Designing an antibody against a FeoA-like domain

This site asks an antibody to satisfy charged, polar and greasy groups at once. The target, a ferrous iron transporter FeoA-like domain-containing protein from Thermofilum, presents an aspartate on a strand, basic residues nearby, a glycine-rich loop and a helix bearing tyrosines.

Target sequence: MSKRTALAYVPPGSIVKVIDVSGGYGSIRRLYEMGIVPGSEVKVVFNSAGPTVLEKNGTRIAIGKGLAMKVIVEVLSHE

Starting antibody Fv: VH: QVQLQESGPGLVKPSQTLSLTCSFSGFSFSTEIISVGWIRQPSGKGLEWLAYIYSNGDVNYNPSLKSRLTISKDTSKNQVSLKITSVTAADTAVYFCARKESMTAAYWGQGTLVTVSS VL: DIQMTQSTSSLSASVGDRVTITCRASQRILNYLAWYQQKPGKAVKLLIYYASNLASGVPSRFSGSGSGTDYTLTISSLQQEDFATYFCQQYFGGMRTFGQGTKLEIK

The predicted pose of the binder on its target:
């Protein structure tokens, strides 16, 4: 019954909706500047031991694991 | 059914620490990432968020008050607590516990009045 | 910080009136704006989220509109139970901030 998880744990191929950002002020600001805001839908392209790579509107965005742990998402679909 | 209930001291003397507890039901920190937090309203004034705590232990504090605030959770008891140190008359307010639904505070308690007075 | 301003602190109206309450953000907030209703002695109620979406259980006479920095709550035909204080809240930035509130009173 997990409806929400950290972005860092989402398998590649998933489409997620950003629900919230739990980090401090600086982390939230950096994510928002990249267009990763609550309500955004993004696809997880890579999610390895290194950065998490997202795709939004045809554009790829790479974020570090520490920051990806602060992004709370709802998984909309897999594949 | 989501319910939240605030518990507080009613009266606190200046310079002391104000402690509040929110007991909730209808959801759990143990099963999903959620957040519960505190919003206050001084008499005749607007609402001011104070802090939120997430299931994973992450916290978000109002920066103007951060040095005086501590939020914590007890997952097994379905409780969230807030402490405000060094209180003054400016901390007199109704304190609300709320659960965030997505990005908004969709579920609120009824509030508990705390008065800071000698 | 993103400051939210409700320029009208109180507003008098009669049952049946169309009422608008406005809220201005200090910067663009991309419709990440909510409206709340507060009555004395009652839990605060979420009315509108994402600027225009009606929250569950909220009567259809409530609606939200606006974009950029300027947002409006409208009550299309005021009812007795709608006399309350209304707050806007932005949730785009790192801090979630509220407007000062607009008290809707019986004329």

Residues are numbered sequentially along each chain, not by an antibody scheme. Every structure and every verdict on binding here is computed rather than measured.

Q: Heavy N56 grazes target S22 and M69, and heavy S102 grazes target R4, I19 and D20. Do N to Q at position 56 and S to R at position 102 damage the interface?

A: No, predicted binding holds about level. Heavy Q56 hydrogen-bonds to target S22, but heavy I33 trades target R4 for A6, and heavy R99 nears the like-charged R4. Gains and losses may cancel. The starting design stays.

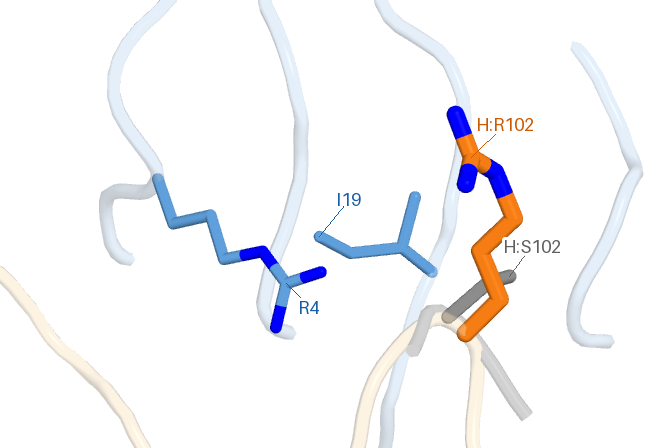
Heavy S to R at position 102 is shown with target R4 and I19, the old side chain gray, the new one orange and the target blue. In every panel, a dashed line is a polar contact in that particular model; the text counts only contacts that most of the models share.

Q: Heavy S35 has no steady target contact, and light G93 brushes target I28 and Y32. Where does a mutant with S to R at heavy position 35 and G to D at light position 93 stand?

A: Behind the starting design in predicted binding, so it is dropped. It cannot be placed reliably on the target, leaving the cause unclear.

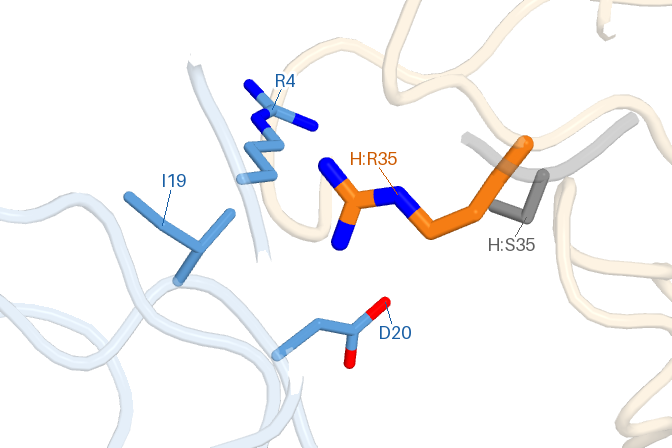
Heavy S to R at position 35 is overlaid on the earlier pose, with target R4, I19 and D20.

Q: Heavy D58 hydrogen-bonds to target S22 and forms a salt bridge with K70, while light F92 grazes target Y32. Is the binder improved by D to Y at heavy position 58 and F to L at light position 92?

A: It appears not; predicted binding worsens. No dependable pose emerges, though losing the salt bridge is a plausible cost.

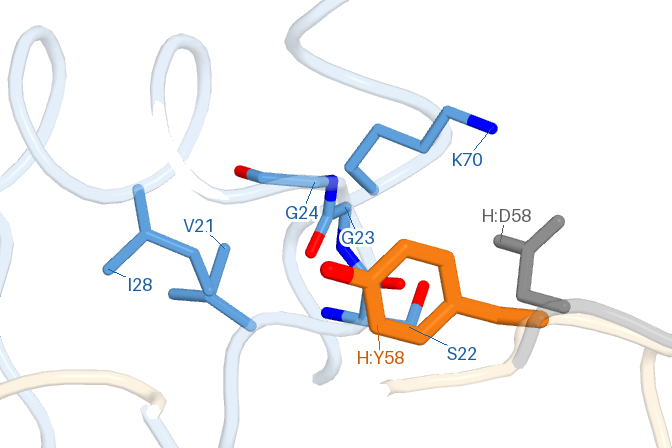
Heavy D to Y at position 58 is overlaid on the earlier pose, with target S22 and K70.

Q: Heavy I33 rests against target R4, T5 and I72, and heavy Y54 against target D20, S22 and I72, hydrogen-bonding to D20. How does a mutant fare with I to F at heavy position 33, Y to W at heavy position 54 and G to V at light position 93?

A: It is predicted to fare worse. Without a trustworthy pose, no single substitution can be blamed.

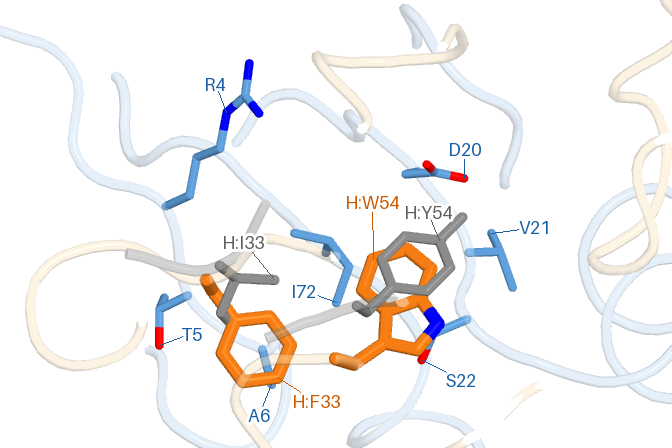
Heavy Y to W at position 54 and I to F at position 33 appear with target R4, D20 and I72.

Q: Heavy E32 has no steady partner, while heavy N56 and light G93 only skim the target. Any benefit from E to D at heavy position 32, N to Q at heavy position 56 and G to L at light position 93?

A: Yes, a predicted benefit, and all three are carried forward. Heavy D32 and Q56 hydrogen-bond to target S2 and S22, respectively. Light L93, in CDR-L3, lies against target Y25 and Y32, although light Y32 leaves target V37. Leucine plausibly covers helix surface that glycine cannot reach, but its contribution is not isolated.

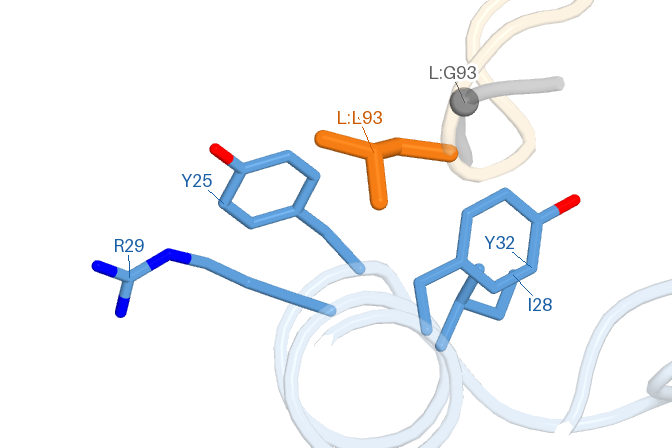
Light G to L at position 93 appears with target Y25, I28, R29 and Y32.

Q: In CDR-H3, heavy K100 forms a salt bridge with target D20, and heavy S102 now hydrogen-bonds to the target I19 backbone. Do K to R at position 100 and S to R at position 102 damage the interface?

A: Yes, predicted binding suffers greatly. Heavy R100 keeps the bridge, but heavy R102 loses the backbone bond and approaches target K17, and heavy D32 releases target S2. Repulsion from K17 may contribute in this setting.

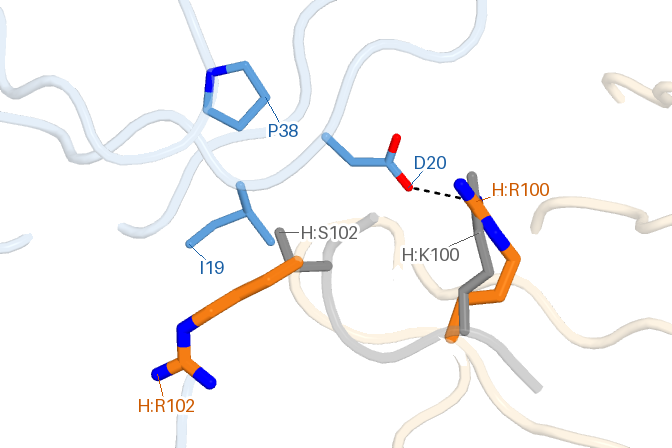
Heavy K to R at position 100 and S to R at position 102 appear with target I19, D20 and P38.

Q: Heavy D58 pairs with target K70, heavy S102 bonds to target I19, and heavy M103 leans on target D20 and P38. Where do D to H at position 58, S to Y at position 102 and M to W at position 103 leave the binder?

A: Far behind the best design so far, by prediction. The new CDR-H3 rings spread over the target strand and P38, but the pose shifts, the K70 bridge disappears and heavy Y54 loses target D20. The added contact apparently cannot replace those polar pairings.

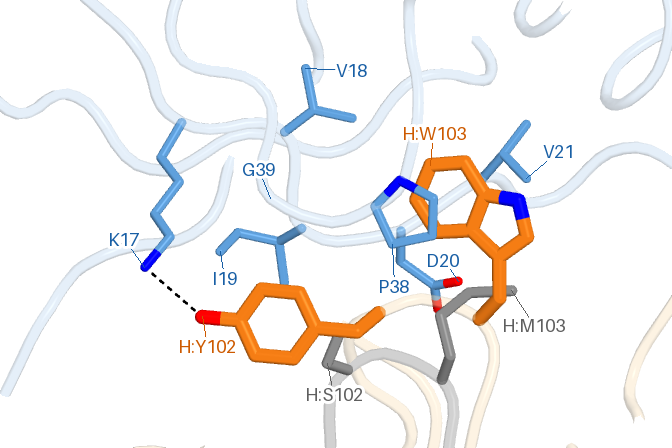
Heavy M to W at position 103 and S to Y at position 102 appear with target K17 through V21 and P38.

Q: In CDR-H2, heavy Y54 hydrogen-bonds to target D20, and heavy N60 to the backbone of target S22 and G23. Is the binder improved by Y to R at position 54 and N to D at position 60?

A: It appears not; modelled binding worsens. Heavy R54 forms a salt bridge with target D20, but heavy D60 loses the backbone bonds, and heavy Q56 and D58 lose their hydrogen bonds to target S22. Aspartate lacks asparagine's donor group, which may loosen this network.

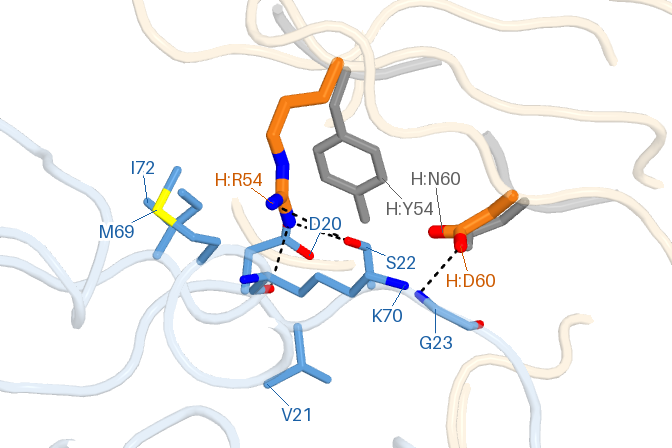
Heavy Y to R at position 54 and N to D at position 60 appear with target D20, S22, G23 and I72.

Q: Heavy Y54 and K100 both engage target D20. How does a mutant with Y to R at position 54 and K to A at position 100 fare?

A: Far worse in the prediction, with no reliable placement. Alanine cannot form the salt bridge, and arginine at heavy 54 seemingly does not compensate.

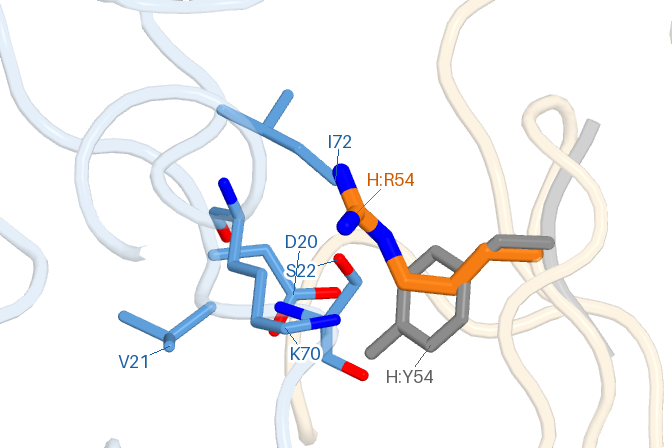
Heavy Y to R at position 54 is overlaid on the earlier pose, with target D20, S22 and I72.

Q: At those same partners of target D20, is there any benefit from Y to W at heavy position 54 and K to R at heavy position 100?

A: Yes, a predicted benefit, and both are kept. Heavy W54 gives up the hydrogen bond but still covers target D20, S22 and I72. Heavy R100 keeps the bridge and also bonds to the target V21 backbone, while the heavy M103 backbone bonds to target D20. These gains seem to outweigh the bonds lost, including those from heavy D32 and S102.

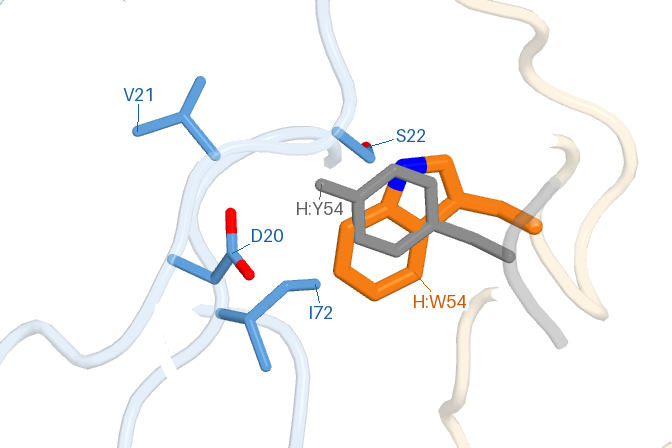
Heavy Y to W at position 54 appears with target D20, V21, S22 and I72.

Q: Heavy N60 holds the backbone of target S22 and G23. Does N to S at position 60 damage the interface?

A: Yes, binding is expected to suffer badly. Serine only brushes target G23, and the hydrogen bonds from heavy Q56 to target S22 and heavy R100 to target V21 also vanish. Serine is probably too short to secure the loop.

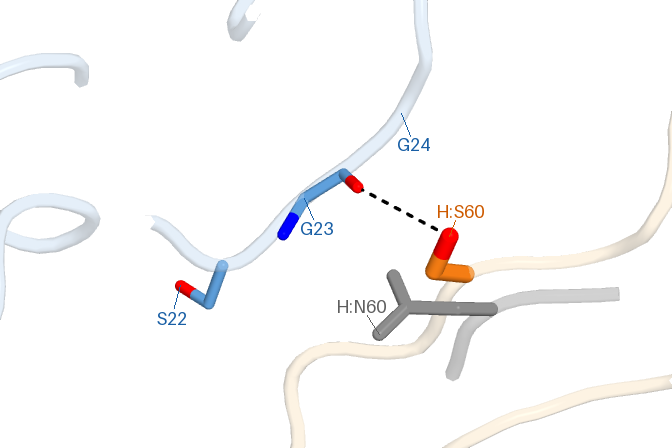
Heavy N to S at position 60 appears with target S22, G23 and G24.

Q: Heavy R100 engages target D20 and the V21 backbone. Where does the mutant with R to K at position 100 stand?

A: Behind the best design so far, as computed. Lysine keeps the salt bridge, but the V21 bond goes, as does the bond from heavy M103 to target D20. Arginine's broad tip, with several hydrogen-bond donors, seems to offer more than charge.

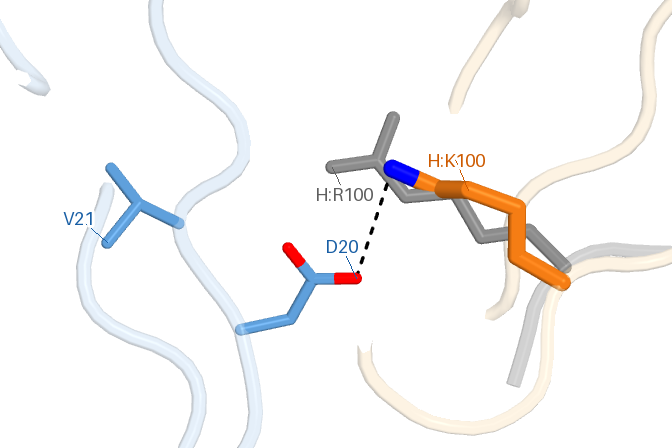
Heavy R to K at position 100 appears with target D20 and V21.

Q: Heavy Q56 hydrogen-bonds to target S22, and heavy M103 sits against target D20 and P38. Is the binder improved by Q to F at position 56 and M to G at position 103?

A: It appears not; predicted binding falls sharply and the pose is uncertain. Losing either glutamine's hydrogen bond or methionine's packing could be responsible.

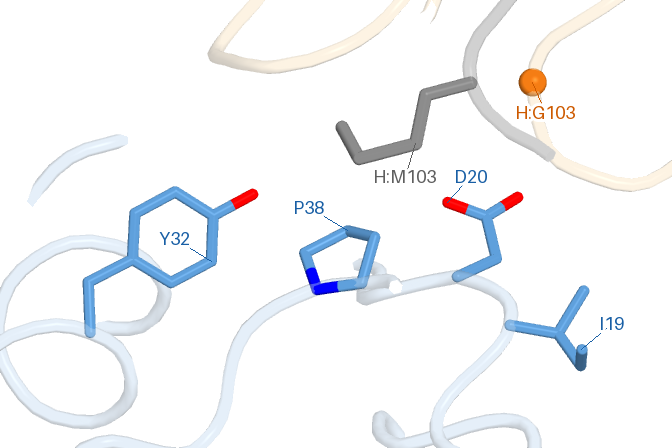
Heavy M to G at position 103 appears with target I19, D20, Y32 and P38.

Q: Heavy D58 engages target S22 and K70, while heavy S102 now just skims target R4, I19 and D20. How does a mutant with D to K at position 58 and S to L at position 102 fare?

A: Much worse, by prediction. Heavy L102 gains contact with target I19 and P38, but the pose moves and heavy Q56 and N60 lose their bonds to the target loop. Reversing the charge that faced target K70 is a likely contributor.

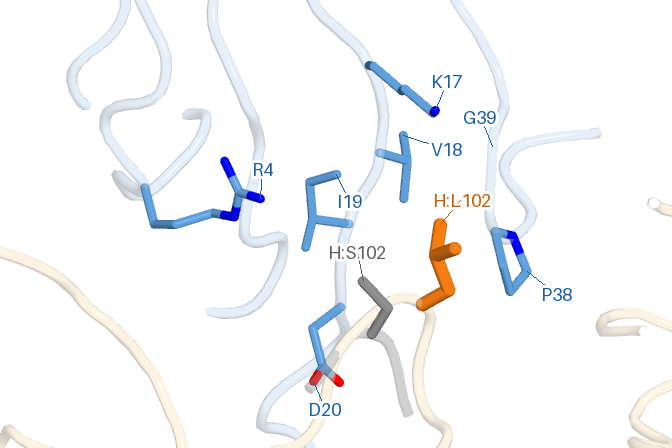
Heavy S to L at position 102 appears with target R4, I19, D20 and P38.

Q: Heavy N60 bonds to target S22 and G23, and light M95 rests on target Y25. Any benefit from N to S at heavy position 60 and M to V at light position 95?

A: None; the pair is a predicted liability. Neither new residue touches the target steadily, probably because both are shorter, and heavy Q56 again loses target S22.

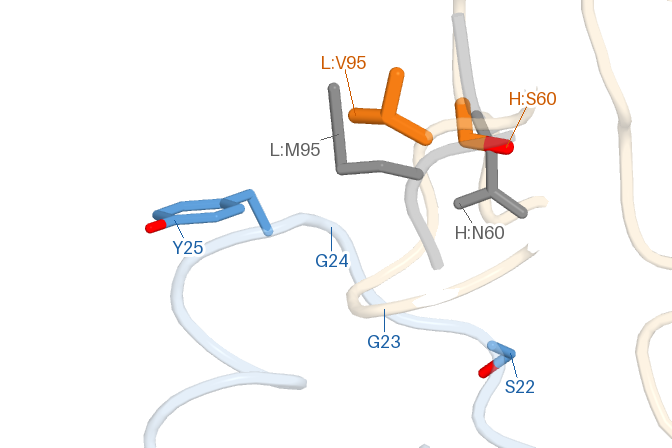
Heavy N to S at position 60 and light M to V at position 95 appear with target S22 through Y25.

Q: Heavy S102 makes only glancing contact with target R4, I19 and D20. Does S to R at position 102, on its own, damage the interface?

A: No, it is predicted to benefit binding, and it is kept. The contacts do not explain why, since heavy R102 sits near the like-charged target R4. This mutant differs from the earlier one with arginines at heavy 100 and 102 only by having W at heavy 54, so the surrounding sequence seems to matter.

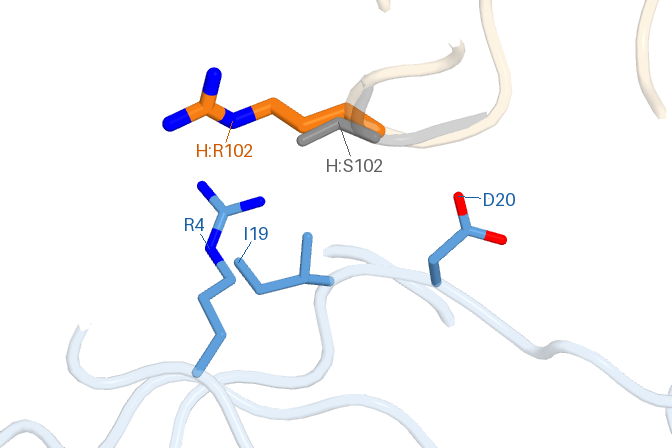
Heavy S to R at position 102 appears with target R4, I19 and D20.

Q: In CDR-H1, heavy I33 lies against target T5 and I72, and heavy I34 has no steady target contact. Where does a mutant with I to V at both positions 33 and 34 stand?

A: Ahead of the best design so far in predicted binding, and both are kept. Heavy V33 meets target R4 and I72, while heavy V34 still has no steady partner. Light Y32 loses target P38, and light F92 loses target Y32. Smaller side chains may let CDR-H1 settle better, but the contacts give no clear reason.

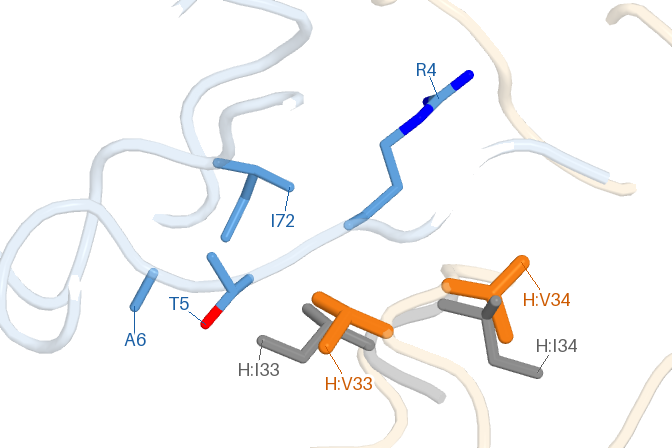
Heavy I to V at positions 33 and 34 appears with target R4, T5, A6 and I72.

Q: Heavy M103 touches target D20 and P38, and its backbone bonds to D20. Is the binder improved by M to D at position 103?

A: It appears not; predicted binding is far worse. The backbone bond survives, but the packing is gone, and light L93 loses target R29. A negative charge beside target D20 probably adds repulsion.

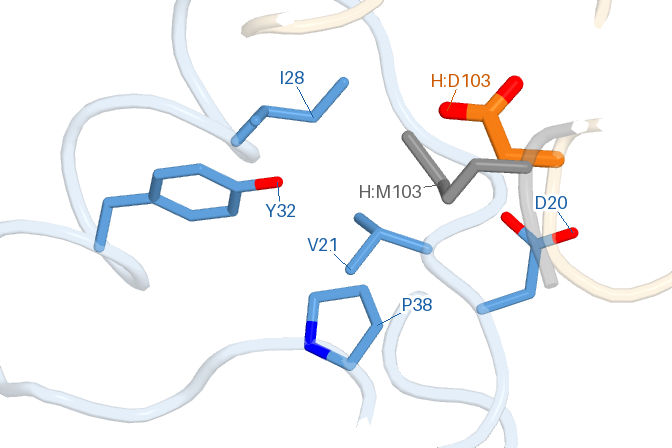
Heavy M to D at position 103 appears with target D20, V21 and P38.

The best design overall carries heavy D32, V33, V34, W54, Q56, R100 and R102, with light L93. Its modelled interface is confident, and its predicted binding is far better than the starting design's.

Final sequence: VH: QVQLQESGPGLVKPSQTLSLTCSFSGFSFSTDVVSVGWIRQPSGKGLEWLAYIWSQGDVNYNPSLKSRLTISKDTSKNQVSLKITSVTAADTAVYFCARRERMTAAYWGQGTLVTVSS VL: DIQMTQSTSSLSASVGDRVTITCRASQRILNYLAWYQQKPGKAVKLLIYYASNLASGVPSRFSGSGSGTDYTLTISSLQQEDFATYFCQQYFLGMRTFGQGTKLEIK

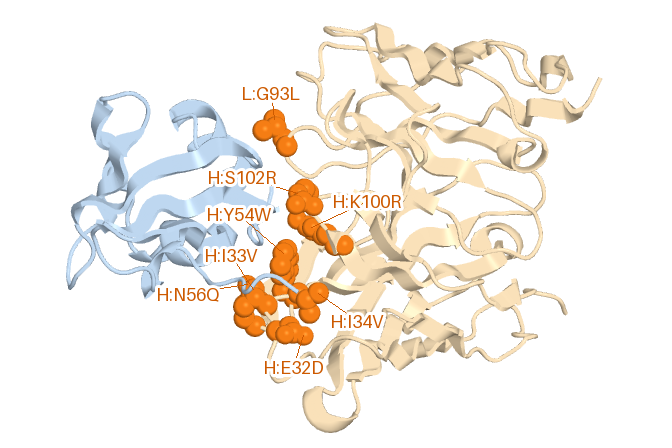
The whole final complex shows the target in pale blue and the binder in pale orange, with side chains that differ from the start as orange spheres.

The predictions favor a binder that surrounds target D20 and holds the adjoining loop. Arginine at heavy 100 supplies both a salt bridge and a backbone hydrogen bond, flanked by tryptophan at heavy 54 and methionine at heavy 103. Asparagine at heavy 60 reaches the loop backbone, while acidic heavy D58 and E101 pair with target K70 and R4.

Aliphatic side chains complete the interface, with leucine at light 93 on the target helix and valine at heavy 33 on target I72, though neither is tested alone. Arginine at heavy 102 is favored only in the design that already has heavy W54 and R100.

The predictions argue most directly against serine at heavy 60, lysine in place of arginine at heavy 100 and an acid at heavy 103. Every mutant that replaces heavy D58 also falls behind, always alongside other substitutions, and extra CDR-H3 packing does not rescue those that shift the pose and lose polar contacts.